The target is Activator of Hsp90 ATPase homologue 1/2-like C-terminal domain-containing protein.

Target sequence: MIQPGIIRLSQFVSQSPEKVWQALTDPKIHAKWWAAGDVRAVVGHRFTLDMGPWGQQPCEVIAVEPERLLSYSFAPGTLDTTITWRLEPENSGTRLHLEHSGFDLDSPLGKTAFEGMGAGWPKVLERISSAIASSVAG

Starting minibinder sequence: GLGELQQELADHVALMEKKRKHYEKIAQESGSKKERKDAIAMLITLFFIYLKVADDRLDAMAAVRRAMQ

All structures and rankings here rest on computed predictions rather than on measurement.

## Mutant 1: L43A/L51W

L43A/L51W ranks far lower than the starting design, which remains the template. Both leucines lie on binder helix 2, where L43 grazes target W54 and L51 grazes target W34 and V124. The mutant cannot be placed reliably on the target, so its contacts are unknown. A bulky tryptophan may not fit at position 51, but its effect cannot be separated from that of shortening L43.

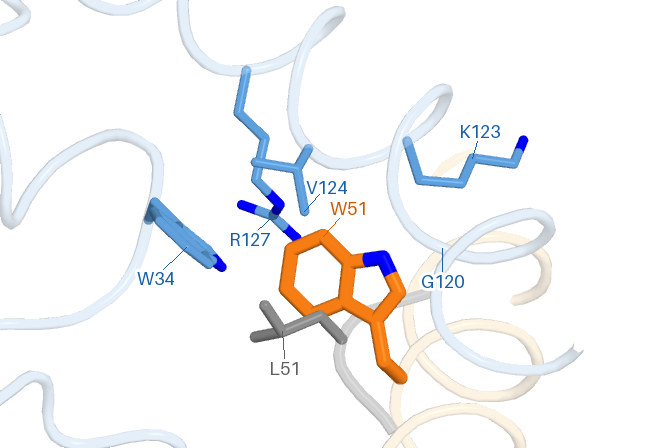
L51W with target W34, K123, V124 and R127; the old side chain is gray, the new one orange and the target residues blue. Only one of the repeated predictions is pictured each time, with dashes for its possible hydrogen bonds; the description keeps to bonds found in a majority of the models.

## Mutant 2: A41I

A41I is predicted to boost binding greatly. The alanine on helix 2 only just reaches target L79, whereas isoleucine packs against target loop residues T78 and L79 and helix residue L109. The larger branched side chain probably fills a hydrophobic gap between loop and helix. The gain comes even though binder F48 loses contact with target V124 and binder D55 loses its salt bridge to target R127. This mutant becomes the template.

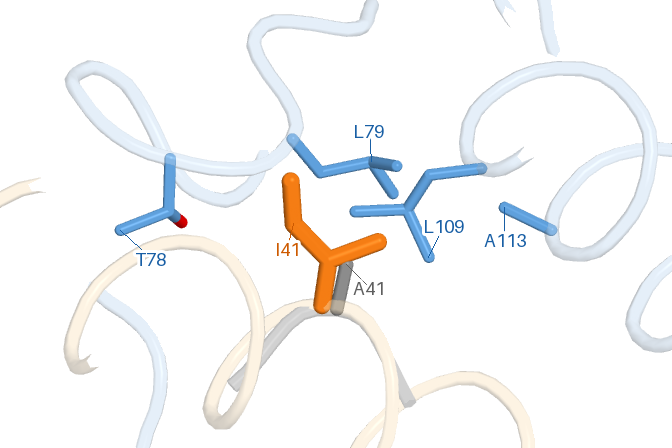
A41I with target T78, L79, L109 and A113.

## Mutant 3: D38E

Predicted affinity is essentially unchanged by D38E, and the template keeps D38. Aspartate and glutamate at this helix 2 position both rest against target L109. The extra methylene preserves the charge and finds no new partner, consistent with the neutral result.

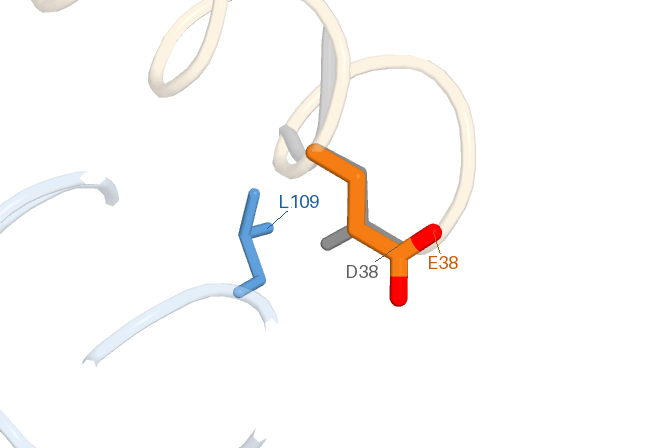
D38E beside target L109.

## Mutant 4: R20W

R20W, on helix 1, is disfavored by the calculation and is not retained. Arginine lies against target P53 and W54. Tryptophan keeps both contacts and adds a hydrogen bond to the P53 backbone, so the contacts do not explain the decline. A flexible, charged side chain may suit this site better than a rigid ring.

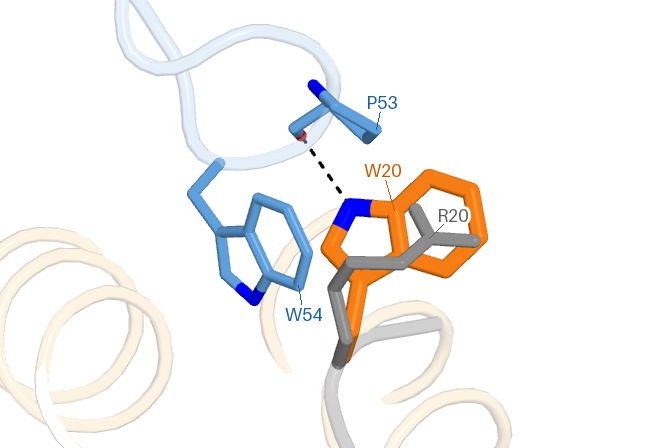
R20W with target P53 and W54.

## Mutant 5: D55G/R57I

D55G/R57I comes out far ahead in the prediction and becomes the template. Binder D55, on helix 2, packs against target K123 and forms a salt bridge with it, but also sits near the like-charged target E126. Glycine makes only glancing contact with K123. Neither arginine nor isoleucine at binder position 57 touches the target consistently.

Relief of repulsion from E126 is one possible reason, although binder D59 now approaches that same glutamate, and binder F47 loses contact with target W34. R57I might instead act through the binder's own fold. The contacts do not account for so large a gain, and neither substitution can be credited alone.

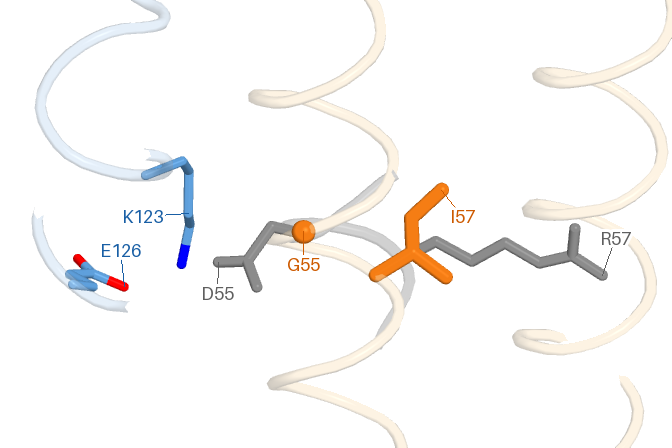
D55G/R57I with target K123 and E126.

## Mutant 6: Y50H/L51E

Predicted affinity rises with Y50H/L51E, and both helix 2 substitutions are carried forward. Binder L51 only brushes target K123 and V124, while E51 packs against V124 and forms a salt bridge with target R127. At position 50, histidine gives up most of the tyrosine's contact with target W54. Elsewhere, binder L43 settles against W54 and binder F47 regains target W34. Glutamate seems well matched to its site, offering methylenes to the valine and a carboxylate to the arginine, but the improvement belongs to the pair.

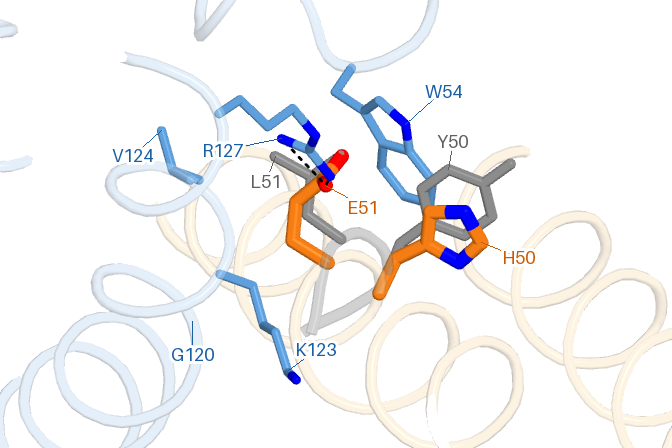
Y50H/L51E with target W54, K123, V124 and R127.

## Mutant 7: E24T/F47S

E24T/F47S ranks about level with the template, which is kept. On helix 1, E24 has no persistent target contact, and threonine merely skims target P53. On helix 2, F47 lies against target W34, M51 and W54, of which serine retains only W54. Binder L43 and I44 also lose target W54 and M51, respectively. Either the phenyl ring contributes less than its contacts suggest, or E24T offsets its removal.

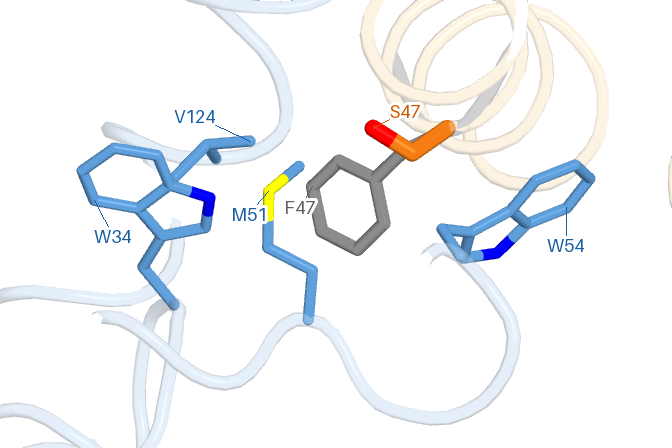
F47S with target W34, M51, W54 and V124.

## Mutant 8: F47S/E51T

The calculation neither favors nor disfavors F47S/E51T, so the template stands. Serine again keeps only target W54, and binder L43 loses its contact with that residue. Threonine at binder position 51 leans on target K123, replacing the glutamate's contact with target V124 and its salt bridge to target R127. That salt bridge therefore appears dispensable, at least alongside S47.

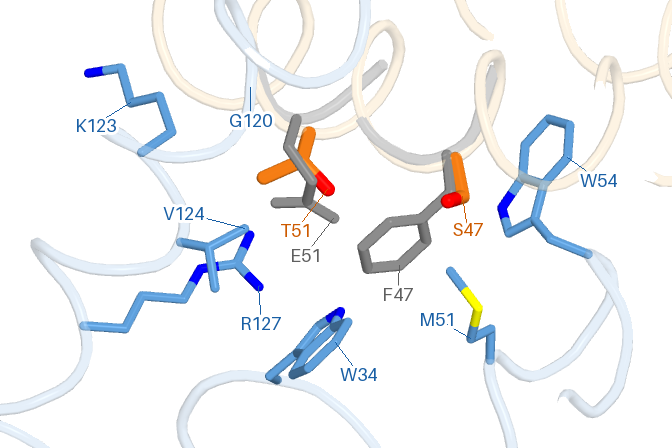
F47S/E51T with target W34, M51, W54, K123, V124 and R127.

## Mutant 9: I44H

I44H is predicted to diminish binding and is not adopted. From helix 2, I44 reaches into a largely hydrophobic patch formed by target M51, Q57, F74, L79 and M117. Histidine instead lies against target M51, G55 and Q57, with hydrogen bonds to Q57 and the backbone of target Q56. Binder M42 gains target T112, while binder I40 loses target T78. The new polar interactions apparently fail to make up for the lost nonpolar packing against F74, L79 and M117.

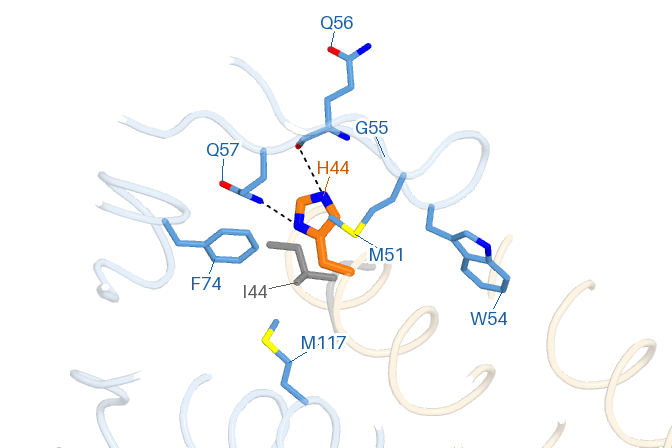
I44H with target M51, G55, Q56, Q57, F74 and M117.

## Mutant 10: D38N

D38N makes no appreciable difference to the ranking, and the template is unchanged. Asparagine contacts target L109 just as aspartate does. Together with D38E, this suggests that neither the negative charge nor the exact length of this polar side chain matters much.

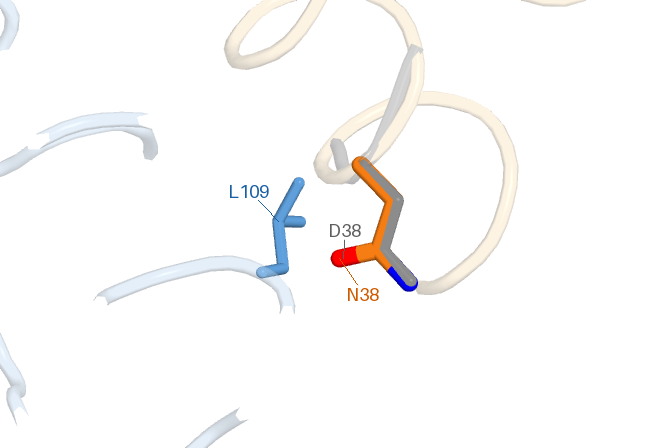
D38N beside target L109.

## Mutant 11: I40L/G55Q

I40L/G55Q comes out behind in the prediction, and neither helix 2 substitution is kept. Leucine at position 40 preserves the contact with target T78. Glutamine at position 55 packs against target K123, which the glycine scarcely reaches. With no contact lost, the cause is unclear: the altered branching at 40, the added bulk at 55, or both could be responsible.

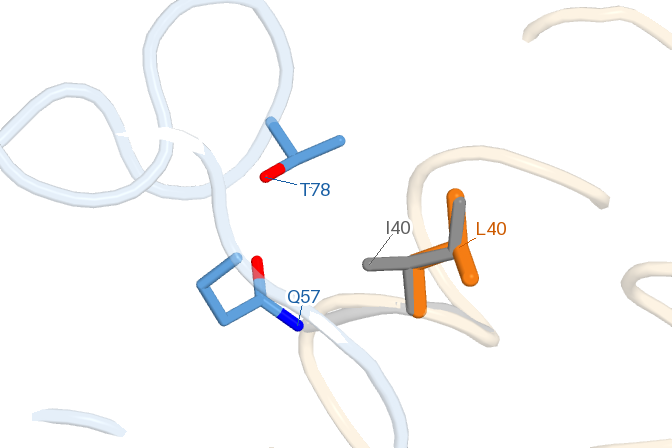
I40L with target Q57 and T78.

## Mutant 12: F48V

Predicted affinity falls sharply with F48V, and the template retains phenylalanine. Its ring extends from helix 2 to target W34 and to M117, G120, W121 and V124 on a target helix. Valine reaches only M117 and G120. In addition, binder I44 loses target M117 and binder E51 loses its packing against target V124. Because G120 has no side chain, it probably leaves a hollow that a large, flat ring can fill and a short, branched residue cannot.

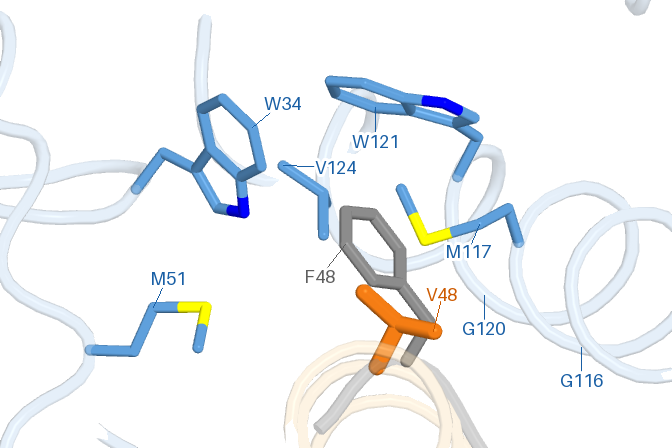
F48V with target W34, M117, G120, W121 and V124.

## Mutant 13: F47Y

F47Y comes out about even with the template and does not replace it. Tyrosine contacts target W34, M51 and W54 as phenylalanine does, although binder L43 slips off W54. The added hydroxyl seems to be accommodated without gaining a hydrogen bond to the target.

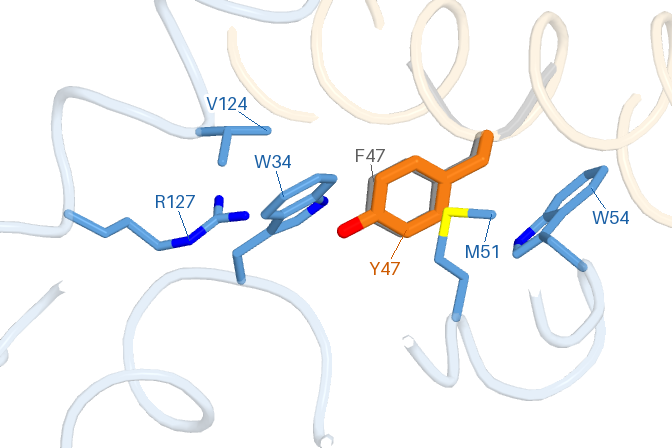
F47Y with target W34, M51 and W54.

## Mutant 14: K52I

K52I is strongly disfavored by the calculation and is set aside. Lysine on helix 2 rests against target A119, and isoleucine touches both A119 and target G120. Meanwhile, binder L43 loses target W54 and binder I49 loses target G116. These modest changes do not fully explain the large drop. A β-branched side chain may disturb the close approach of the two helices, or the lysine's charge may matter in a way the contacts do not reveal.

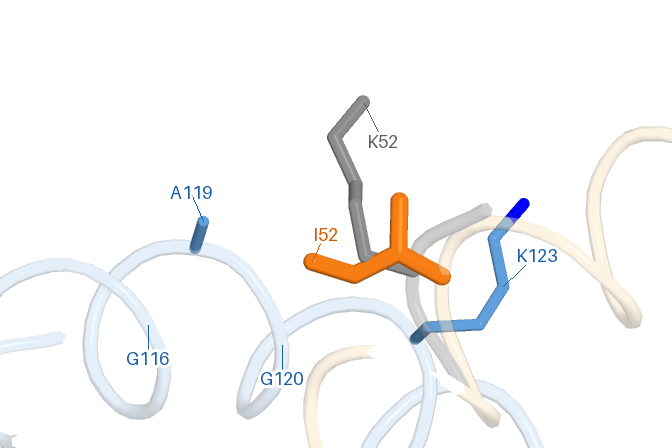
K52I with target G116, A119, G120 and K123.

## Mutant 15: L43F/I49T

L43F/I49T ranks lower, leaving the template as it is. Both positions lie on helix 2. Phenylalanine at 43 maintains the leucine's contact with target W54, while threonine at 49 hardly reaches target G116, against which isoleucine packs. Poorer nonpolar coverage of that glycine is a plausible cost, but an effect of the larger ring at 43 cannot be excluded.

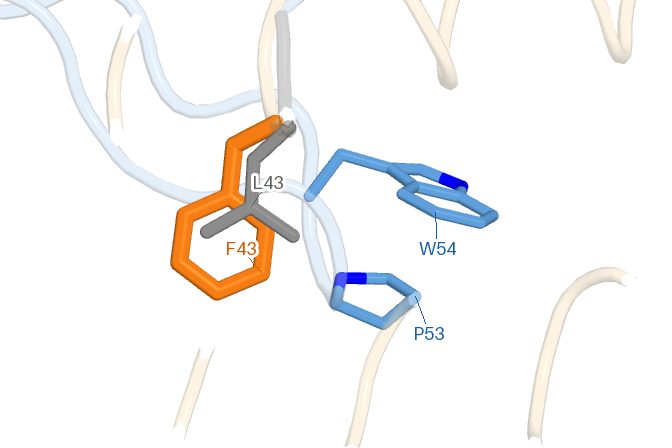
L43F with target P53 and W54.

## Mutant 16: I41Y

With I41Y, predicted affinity falls, so isoleucine stays in the template. Tyrosine keeps the contacts with target T78, L79 and L109 and extends to target G110 and A113, yet the wider footprint does not help. Since both alanine and tyrosine rank below isoleucine, the site appears to prefer an intermediate, aliphatic side chain. The phenol may be too bulky or too polar.

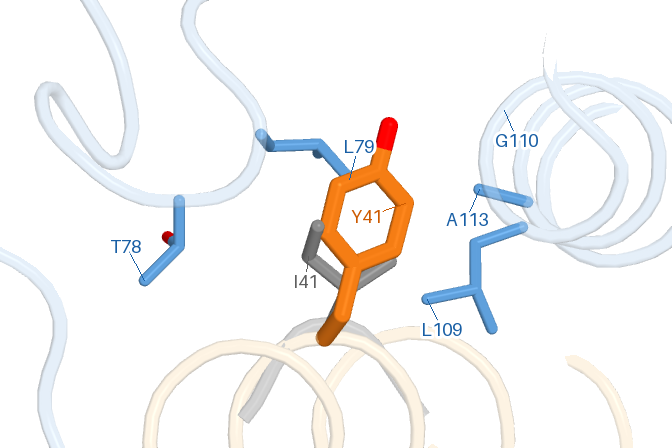
I41Y with target T78, L79, L109, G110 and A113.

## Mutant 17: F47S

F47S alone leaves predicted affinity about the same, and the template keeps F47. Serine retains target W54 but gives up target W34 and M51. Binder L43 loses W54 and binder I44 loses M51, while binder F48 exchanges target V124 for M51, perhaps partly covering for the missing ring. In agreement with mutants 7 and 8, position 47 does not seem to need an aromatic side chain, even without a second substitution to compensate.

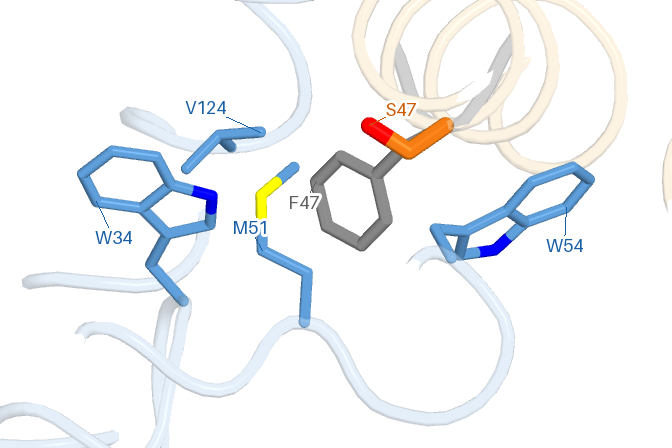
F47S alone, with target W34, M51, W54 and V124.

## Mutant 18: M16L/F48I

M16L/F48I comes out far behind in the prediction and is not carried forward. On helix 1, M16 packs against target W54, whereas leucine makes no lasting contact. Isoleucine at 48 loses the phenylalanine's packing against target W34, M117, G120, W121 and V124 and only grazes target G116. Binder I44 and T45 also lose target M117 and T112, respectively. The similar result for F48V points to loss of the ring as the likely main cause, though M16L may contribute.

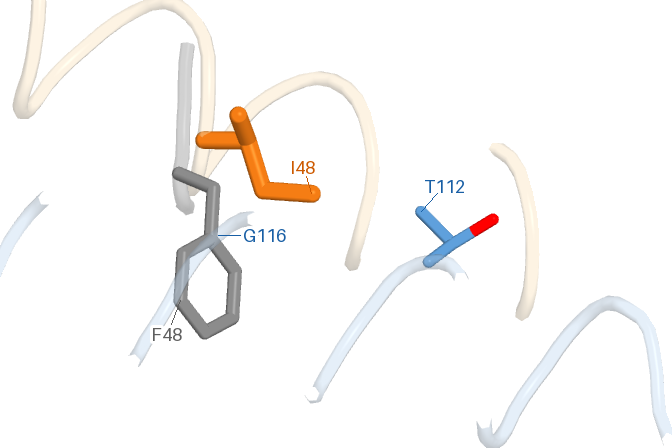
F48I with target T112 and G116, the old binder superimposed on the new pose.

## Final design and target preferences

The best design is mutant 6, which carries A41I/Y50H/L51E/D55G/R57I relative to the start. It ranks far higher than the starting design, and its interface is predicted with confidence.

Final sequence: GLGELQQELADHVALMEKKRKHYEKIAQESGSKKERKDAIIMLITLFFIHEKVAGDILDAMAAVRRAMQ

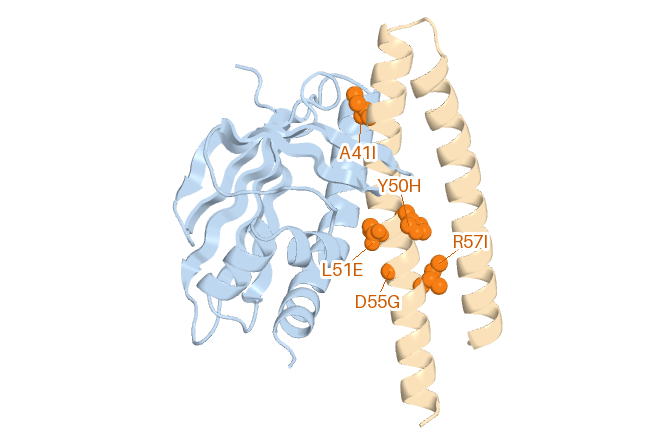
The final complex, with the target in pale blue, the binder in pale orange and side chains that differ from the start as orange spheres.

The predictions favor a hydrophobic ridge on binder helix 2, carried by positions 41, 44 and 48. Isoleucine suits position 41, between target T78, L79 and L109, and position 44, against target M51, F74, L79 and M117. Position 48 favors phenylalanine, lying over target G120 and reaching W34 and W121. Around this ridge, lysine is preferred to isoleucine at binder position 52, and arginine to tryptophan at position 20, beside target P53 and W54.

Toward target K123, E126 and R127, the calculation favors binder G55 with I57 and H50 with E51, although each gain is established only for the pair and the E51 salt bridge appears replaceable. Binder position 38 accepts aspartate, glutamate or asparagine, and position 47 accepts phenylalanine, tyrosine or serine.

The predictions argue against alanine or tyrosine at binder position 41, a polar ring at 44, and β-branched residues at 48 or 52, as well as the combinations L43A/L51W, I40L/G55Q and L43F/I49T. Overall, they favor well-fitted nonpolar side chains at the center of the interface over additional contacts or hydrogen bonds as such.